# Nanobody variants against a ribonuclease P subunit

The target is the ribonuclease P protein subunit p14-like from Centruroides, possibly a single domain of it: MEFLEEASPYKDKEFCYLDVFLEFDRNYENEIDENHFKCIVVQALQQMFGIVGSAIDIDVLKYREEDRRAFLRCPGKKVEKVRIALTIFSSYENVNCCFRINKVTPDLTSLSKNT

The starting nanobody: QVQLVESGGGLVQAGGSLRLSCAASGRTFSIVVMGWFRQAPGKEREIVGAINSNNGRTYYADSVRGRVTISRDYAQNTVYLQMNSLKPEDTAVYYCAATVEVRPGGSSGLTYLFYWGQGTQVTVSS

Predicted starting complex, target first:
Amino acid sequence: MEFLEEASPYKDKEFCYLDVFLEFDRNYENEIDENHFKCIVVQALQQMFGIVGSAIDIDVLKYREEDRRAFLRCPGKKVEKVRIALTIFSSYENVNCCFRINKVTPDLTSLSKNT
Amino acid sequence: QVQLVESGGGLVQAGGSLRLSCAASGRTFSIVVMGWFRQAPGKEREIVGAINSNNGRTYYADSVRGRVTISRDYAQNTVYLQMNSLKPEDTAVYYCAATVEVRPGGSSGLTYLFYWGQGTQVTVSS
Repeated sequence: MEFLEEASPYKDKEFCYLDVFLEFDRNYENEIDENHFKCIVVQALQQMFGIVGSAIDIDVLKYREEDRRAFLRCPGKKVEKVRIALTIFSSYENVNCCFRINKVTPDLTSLSKNT
Repeated sequence: QVQLVESGGGLVQAGGSLRLSCAASGRTFSIVVMGWFRQAPGKEREIVGAINSNNGRTYYADSVRGRVTISRDYAQNTVYLQMNSLKPEDTAVYYCAATVEVRPGGSSGLTYLFYWGQGTQVTVSS
């Protein structure tokens, strides 16, 4: 969520962190483990920016499988590209879905306080 | 295998409106995302917004949020950028872009190719 001046501070930070959920419009029956979740994030990046999107460094720091919630880390200068890719992503394996971005912050401790 | 042609640029007074068009041709059924980028002199190319070709979901950059709308004409394979309340800071070359999904015969599955249009100039005067 973009407010006031926060869009600018992120690109000057070495890292930025995102709290995200992957939600499906109906029951998605396949299990999505952490490695699979990262692959979906990479697919979202490539879907928006082409193959070069895979060059954006994404780390899954924490993943909760039961509700498909993840804490992601990316370079601060890439956070806007990550946000747009996740926002635009709308289907996986022919099932409609979306990422819900709860928070974007340069401070990892701020992320855990809001859970 | 996709060609993108922008139109609708020009000179407009601050506070005015313009509608840019981007017509896609070629293998357009493979397009998964279309977007608009801009580049002001001496600056890096930046995103303005994007639309998912399958369900119409949109994203707008914060610098233009509330002032622009991206829409599609599915029959014409055309995406539009409606810009309102234009400011001198919006002066730039505006580029249409598209990402094409490719399912090669390889075992790796999907890959994605990115295409640019040639750009159209928008100049906003005081």

The site combines a helical patch of the target (Q43 to F49), a second helical stretch (E80 to I88) and loop residues including S90, S91, N94 and N96. The binder's CDR1 and CDR3 mainly meet the first patch, while CDR2 runs along the second and into the loop. Numbering is sequential along each chain rather than following an antibody scheme, and every change is in the binder.

All structures and binding effects here are computed predictions, not measurements.

## M34->T/F114->M

Problem: How does the starting design fare with T34 in CDR1 and M114 in CDR3?

Solution: The variant scores above it and becomes the current lead. Position 34 has no lasting target contact either way. M114 rests against target F49, as the phenylalanine does. A flexible side chain may fit there more easily, but neither change is isolated.

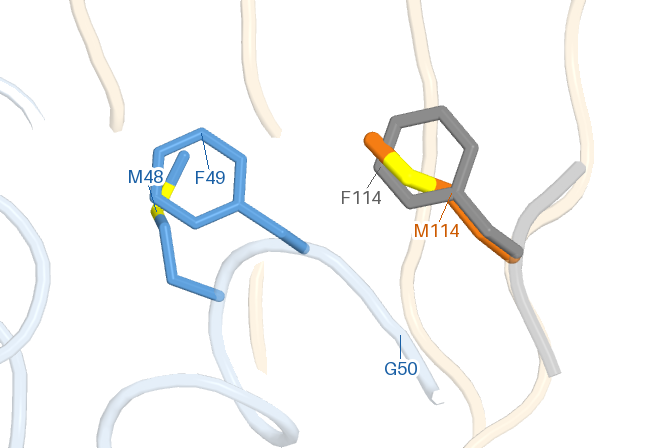
F114->M beside target M48, F49 and G50, with the old side chain gray, the new one orange and target residues blue. These views use one predicted model apiece and draw its polar contacts as dashes; the text goes by what most predictions agree on, which may be fewer bonds.

## V33->A/N54->R

Problem: What follows from shrinking position 33 in CDR1 and placing arginine at 54 in CDR2?

Solution: The score is essentially unchanged, and the current lead stays. V33 touches target Q47, M48 and I88, whereas alanine reaches only M48. R54 replaces a glancing contact with target S90 by a hydrogen bond to S91. The effects may cancel, or both may be small.

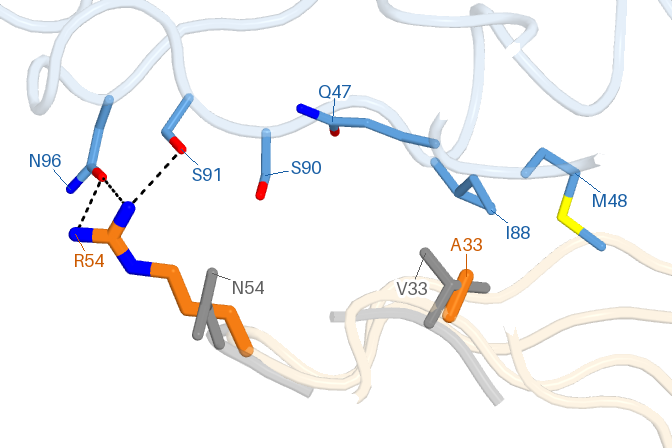
V33->A/N54->R near target Q47, M48, I88, S90 and S91.

## Y59->D/E101->R

Problem: What do an acid at 59 in CDR2 and a charge reversal at 101 in CDR3 do?

Solution: They bring a predicted gain, and both carry forward. Y59 lies against target I84, T87 and I88. Aspartate gives up I88 but forms a salt bridge with target R83 and a hydrogen bond to T87. Binder I47 also gains contact with target M48 and F49. Position 101 has no steady partner, so charge pairing at 59 is the likelier cause.

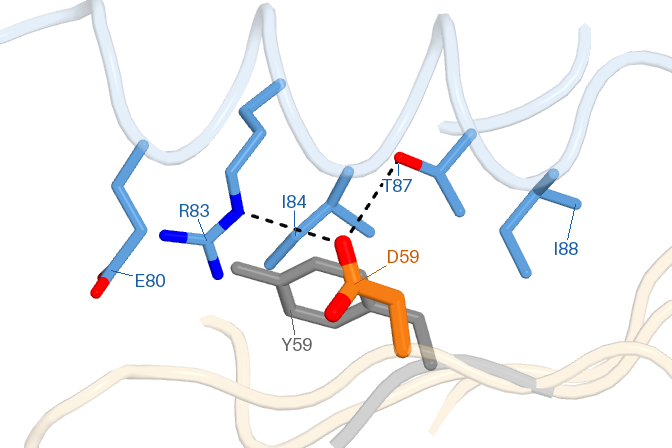
Y59->D among target E80, R83, I84, T87 and I88.

## D59->Y/R101->A

Problem: What if tyrosine returns to 59 while 101 becomes alanine?

Solution: The variant is predicted to bind more weakly than the current lead and is dropped. Tyrosine still touches target I84 and T87, but the R83 salt bridge and T87 hydrogen bond disappear. Position 101 remains out of contact, again pointing to the aspartate.

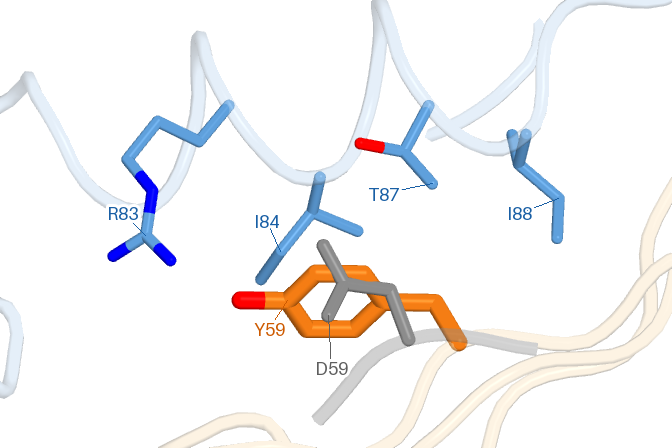
D59->Y beside target R83, I84, T87 and I88.

## N54->R/N55->S

Problem: How do arginine and serine compare with these neighboring CDR2 asparagines?

Solution: The variant is superior by the score and becomes the current lead. N54 has no steady contact, but R54 lies along target S91 and hydrogen-bonds to N94 and N96. S55 turns a marginal contact with target S90 into a hydrogen bond. Both suit this polar loop, though their shares are not separated here.

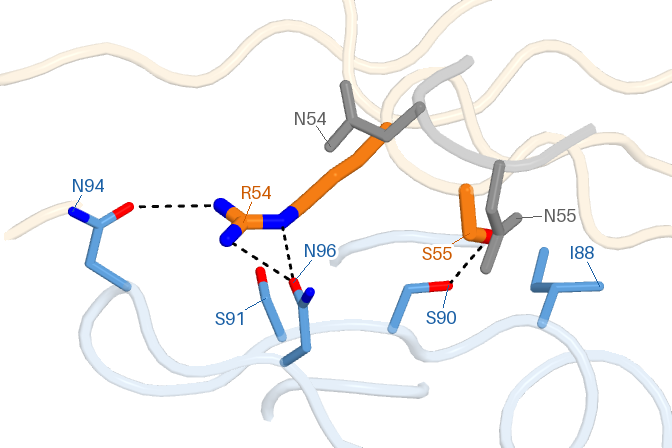
N54->R/N55->S near target S90, S91, N94 and N96.

## V33->Y/S55->F

Problem: What happens with aromatic rings at 33 and 55?

Solution: The predicted loss is large, and the current lead stands. Y33 keeps valine's partners and adds a hydrogen bond to target Q47, but binder V32 loses Q47 and binder F37 loses target M48. F55 touches target S90 and N96 without serine's hydrogen bond. Bulk may be displacing neighbors while removing a polar link.

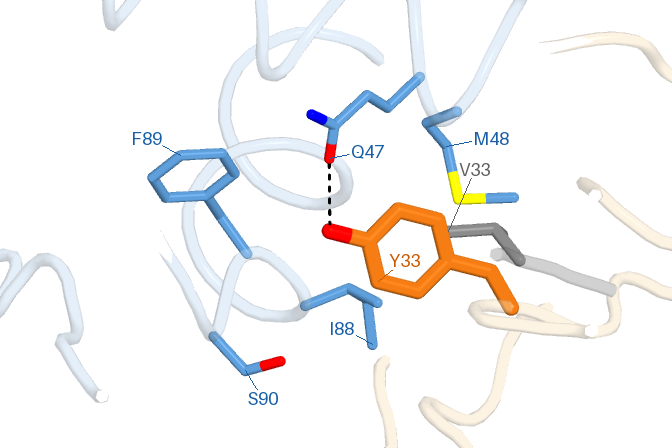
V33->Y beside target Q47, M48 and I88.

## A50->I/Y112->T

Problem: What comes of enlarging 50 in CDR2 and shortening 112 in CDR3?

Solution: The variant scores far below the current lead and is discarded. No reliable complex emerges, so only the old contacts offer clues. A50 sits against target M48, where isoleucine may not fit. Y112 covers target Q43, Q46 and Q47, which threonine probably cannot span.

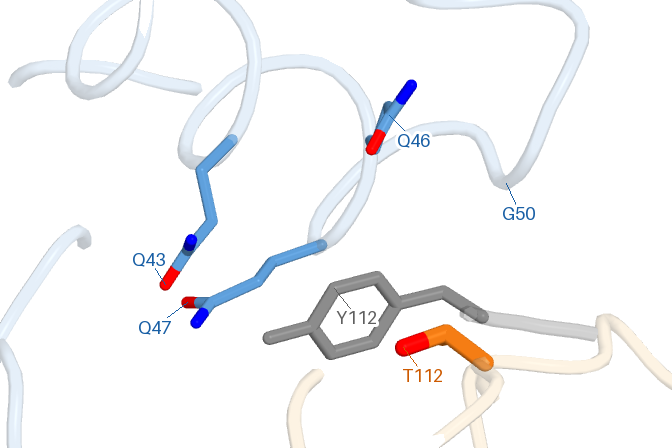
Y112->T, overlaid on the earlier design's pose, near target Q43, Q46 and Q47.

## D59->Q/T99->W

Problem: How does a neutral amide at 59 fare alongside tryptophan at 99 in CDR3?

Solution: It is far inferior by the score and is not kept. The binder's placement becomes uncertain. Glutamine cannot reproduce D59's salt bridge with target R83. T99 hydrogen-bonds to the backbone of target Q47, a close approach that tryptophan could obstruct. Either change may contribute.

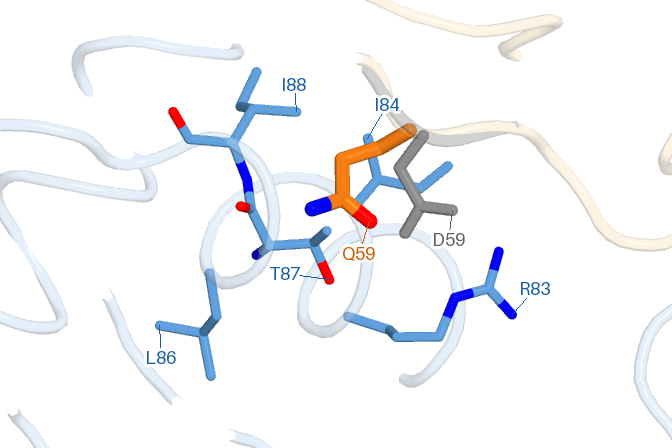
D59->Q, overlaid on the earlier design's pose, near target R83, I84 and T87.

## A50->T/Y112->F

Problem: What about threonine at 50, with the hydroxyl removed from 112?

Solution: A large predicted loss leaves the current lead in place. The complex cannot be modelled with confidence. Threonine puts a branched, polar group where A50 meets target M48, and phenylalanine lacks the hydroxyl that Y112 can offer target Q47. This variant alone cannot distinguish the two.

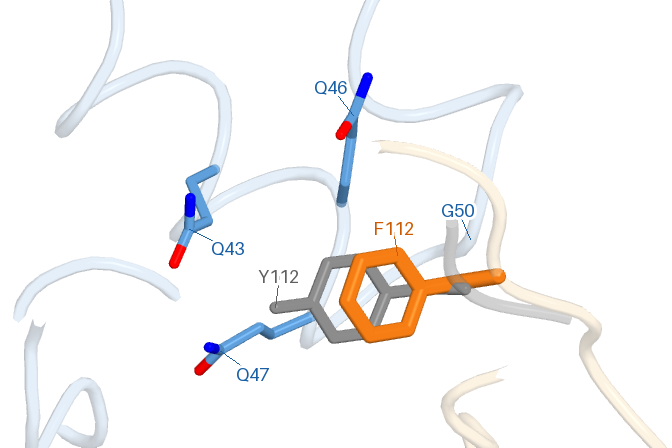
Y112->F, overlaid on the earlier design's pose, near target Q43, Q46 and Q47.

## R54->G/Y112->F

Problem: What if F112 is paired with glycine at 54 instead?

Solution: The variant scores level with the current lead, which is retained. F112 still covers target Q43, Q46 and Q47 without the hydrogen bond. G54 loses arginine's contacts with target S91, N94 and N96. The ring at 112 therefore seems sufficient, implicating T50 in the previous loss.

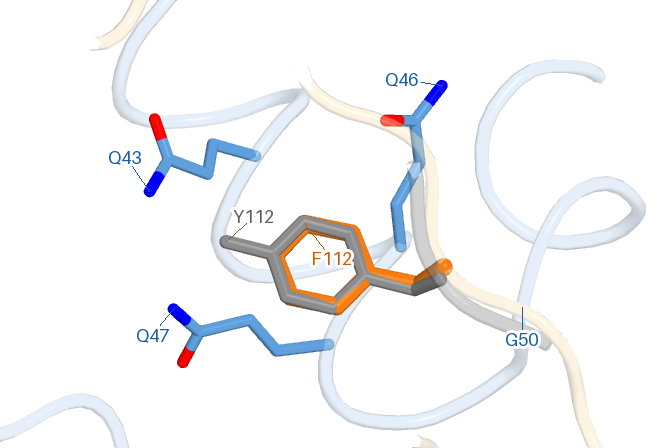
Y112->F beside target Q43, Q46, Q47 and G50.

## R54->G/R101->A

Problem: What is the effect of removing both these arginines?

Solution: There is no clear predicted difference, so the current lead stays. Position 54 again releases the target loop, binder N52 loses its hydrogen bond to target S90, and 101 stays out of contact. Both arginines look dispensable, suggesting that D59 and S55 account for the earlier gains.

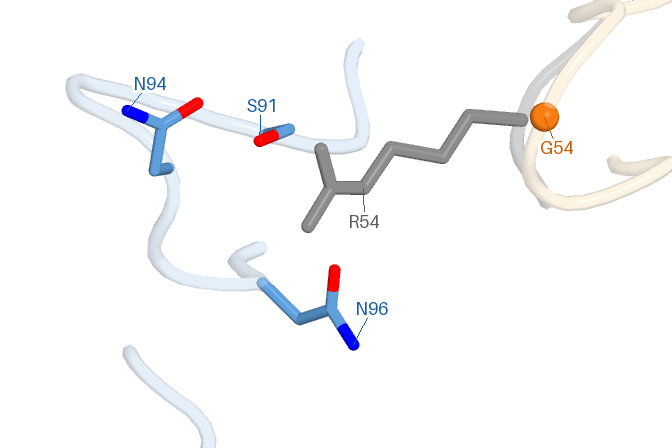
R54->G near target S91, N94 and N96.

## V33->F/R57->S

Problem: How does phenylalanine at 33 combine with serine at 57 in CDR2?

Solution: Predicted binding is much weaker, and the variant is set aside. It has no dependable docked position. A ring may crowd V33's place among target Q47, M48 and I88. Serine is probably too short to replace R57, which lies on target I88 and hydrogen-bonds to S90 and the F89 backbone.

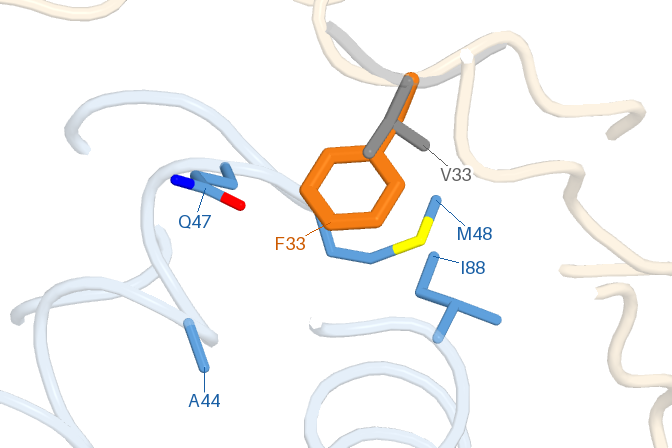
V33->F, overlaid on the earlier design's pose, near target A44, Q47, M48 and I88.

## V33->Y/D59->E

Problem: What does Y33 do alongside a longer acid at 59?

Solution: The pair scores below the current lead and is not adopted. E59 keeps the salt bridge with target R83 but not the T87 hydrogen bond. Y33 again hydrogen-bonds to target Q47, while binder F37 and I47 lose target M48. Crowding at 33, the longer acid, or both may be responsible.

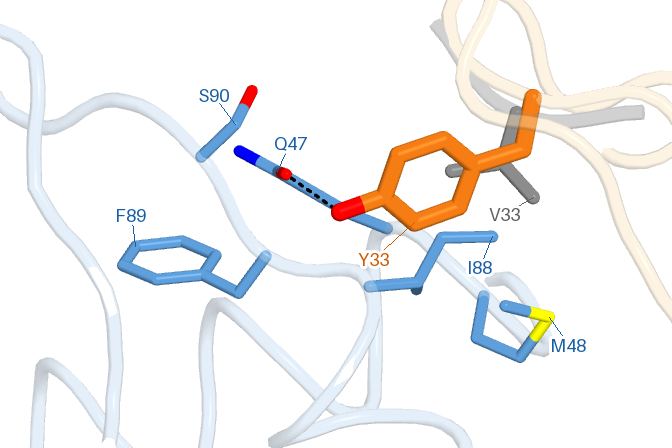
V33->Y among target Q47, M48, I88, F89 and S90.

## R54->L/S55->N

Problem: What follows from leucine at 54 and a return to asparagine at 55?

Solution: The variant is inferior by the score, so the current lead remains. L54 has none of arginine's steady contacts, and N55 only grazes target S90 instead of hydrogen-bonding. Binder N52 and R57 also lose side-chain packing against target I88. Since glycine is tolerated at 54, losing serine is the likelier cause.

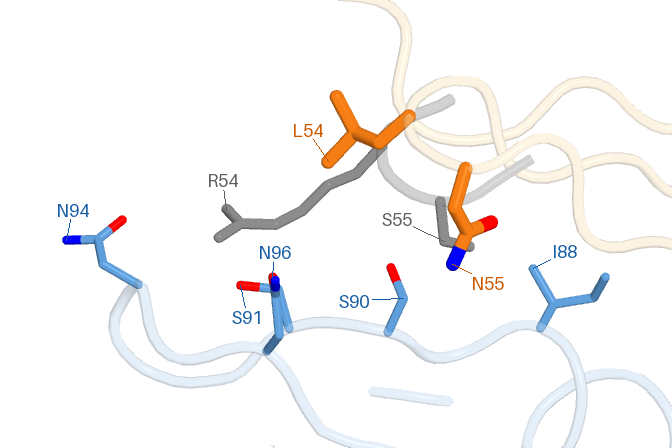
R54->L/S55->N near target I88, S90, S91, N94 and N96.

## G35->Y/Y112->E

Problem: What if 35 in CDR1 gains a ring while 112 trades its ring for an acid?

Solution: The variant scores far below the current lead and is dropped. No trustworthy binding arrangement is found. G35 just brushes target M48, perhaps leaving little room for tyrosine. Glutamate lacks the flat face Y112 lays across target Q43, Q46 and Q47.

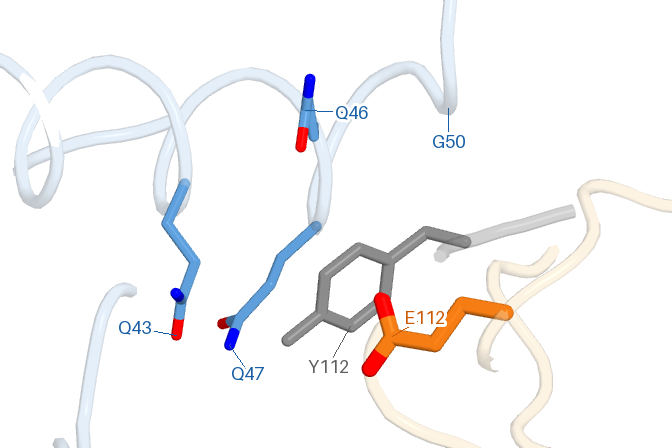
Y112->E, overlaid on the earlier design's pose, near target Q43, Q46 and Q47.

## A50->Y/T58->L

Problem: How are tyrosine at 50 and leucine at 58 received in CDR2?

Solution: They give a large predicted loss and are not kept. The interface is too uncertain to read. T58 only skims target T87 and I88, whereas A50 sits directly against M48. Every larger residue tried at 50 accompanies a large loss, suggesting a tight space.

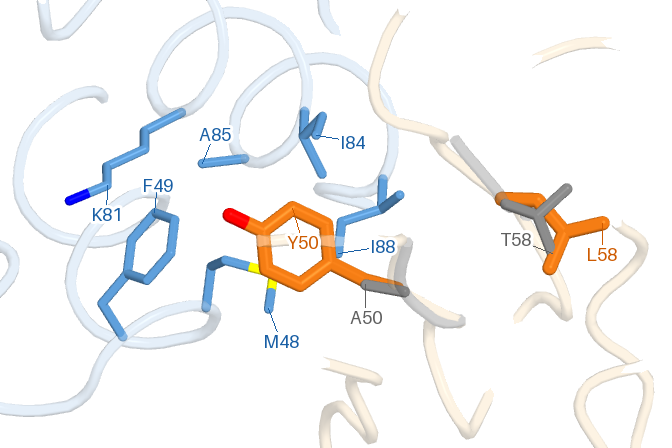
A50->Y/T58->L, overlaid on the earlier design's pose, near target M48, F49, I84 and I88.

## N52->W/R57->W

Problem: What happens with tryptophan at both 52 and 57 in CDR2?

Solution: The variant is predicted to bind far more weakly, and the current lead holds. No convincing complex forms in the model. N52 and R57 hydrogen-bond to the target backbone at I88 and F89 respectively, and both to S90. Bulky rings probably cannot reproduce that network.

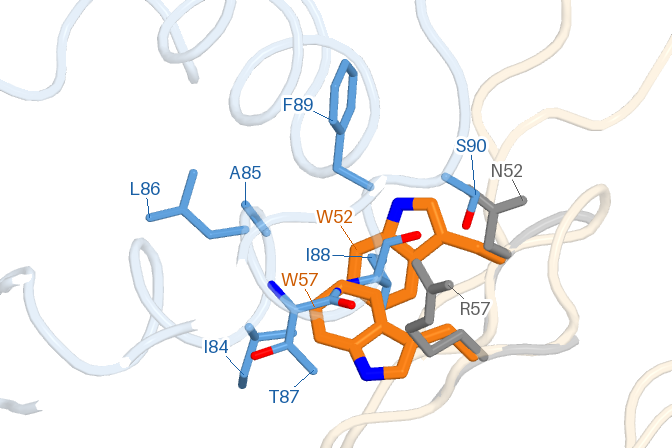
N52->W/R57->W, overlaid on the earlier design's pose, near target I88, F89 and S90.

## What the target favors

The best design carries M34->T/N54->R/N55->S/Y59->D/E101->R/F114->M. It scores far above the start, with a confidently predicted interface.

Its sequence: QVQLVESGGGLVQAGGSLRLSCAASGRTFSIVVTGWFRQAPGKEREIVGAINSRSGRTDYADSVRGRVTISRDYAQNTVYLQMNSLKPEDTAVYYCAATVRVRPGGSSGLTYLMYWGQGTQVTVSS

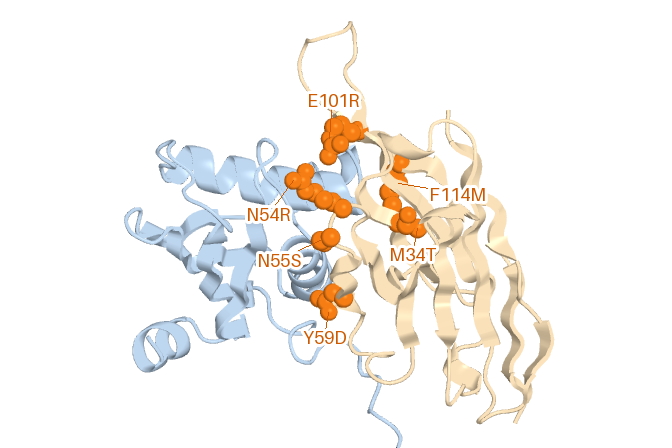
The final complex, with the target pale blue, the binder pale orange and side chains that differ from the start as orange spheres.

The predictions favor a close nonpolar fit around target M48, F49, I84 and I88, supplied by binder V33, F37, I47, A50 and M114. They favor an aromatic ring at binder 112 across the target glutamines, with its hydroxyl apparently optional, and T99 against the backbone of target Q47.

On the polar side, they favor aspartate at binder 59, pairing with target R83 and T87, and serine at 55 for target S90. Binder N52 and R57 appear worth keeping for their hydrogen bonds to target I88 through S90. Arginine at 54 or 101 seems optional.

The predictions argue against enlarging binder 50, placing rings at 33, removing the ring at 112 or losing the acid at 59. Bulky residues at 35, 52, 55, 57 and 99 also appear only in poorly scoring variants, though each comes with a second change that may share the blame.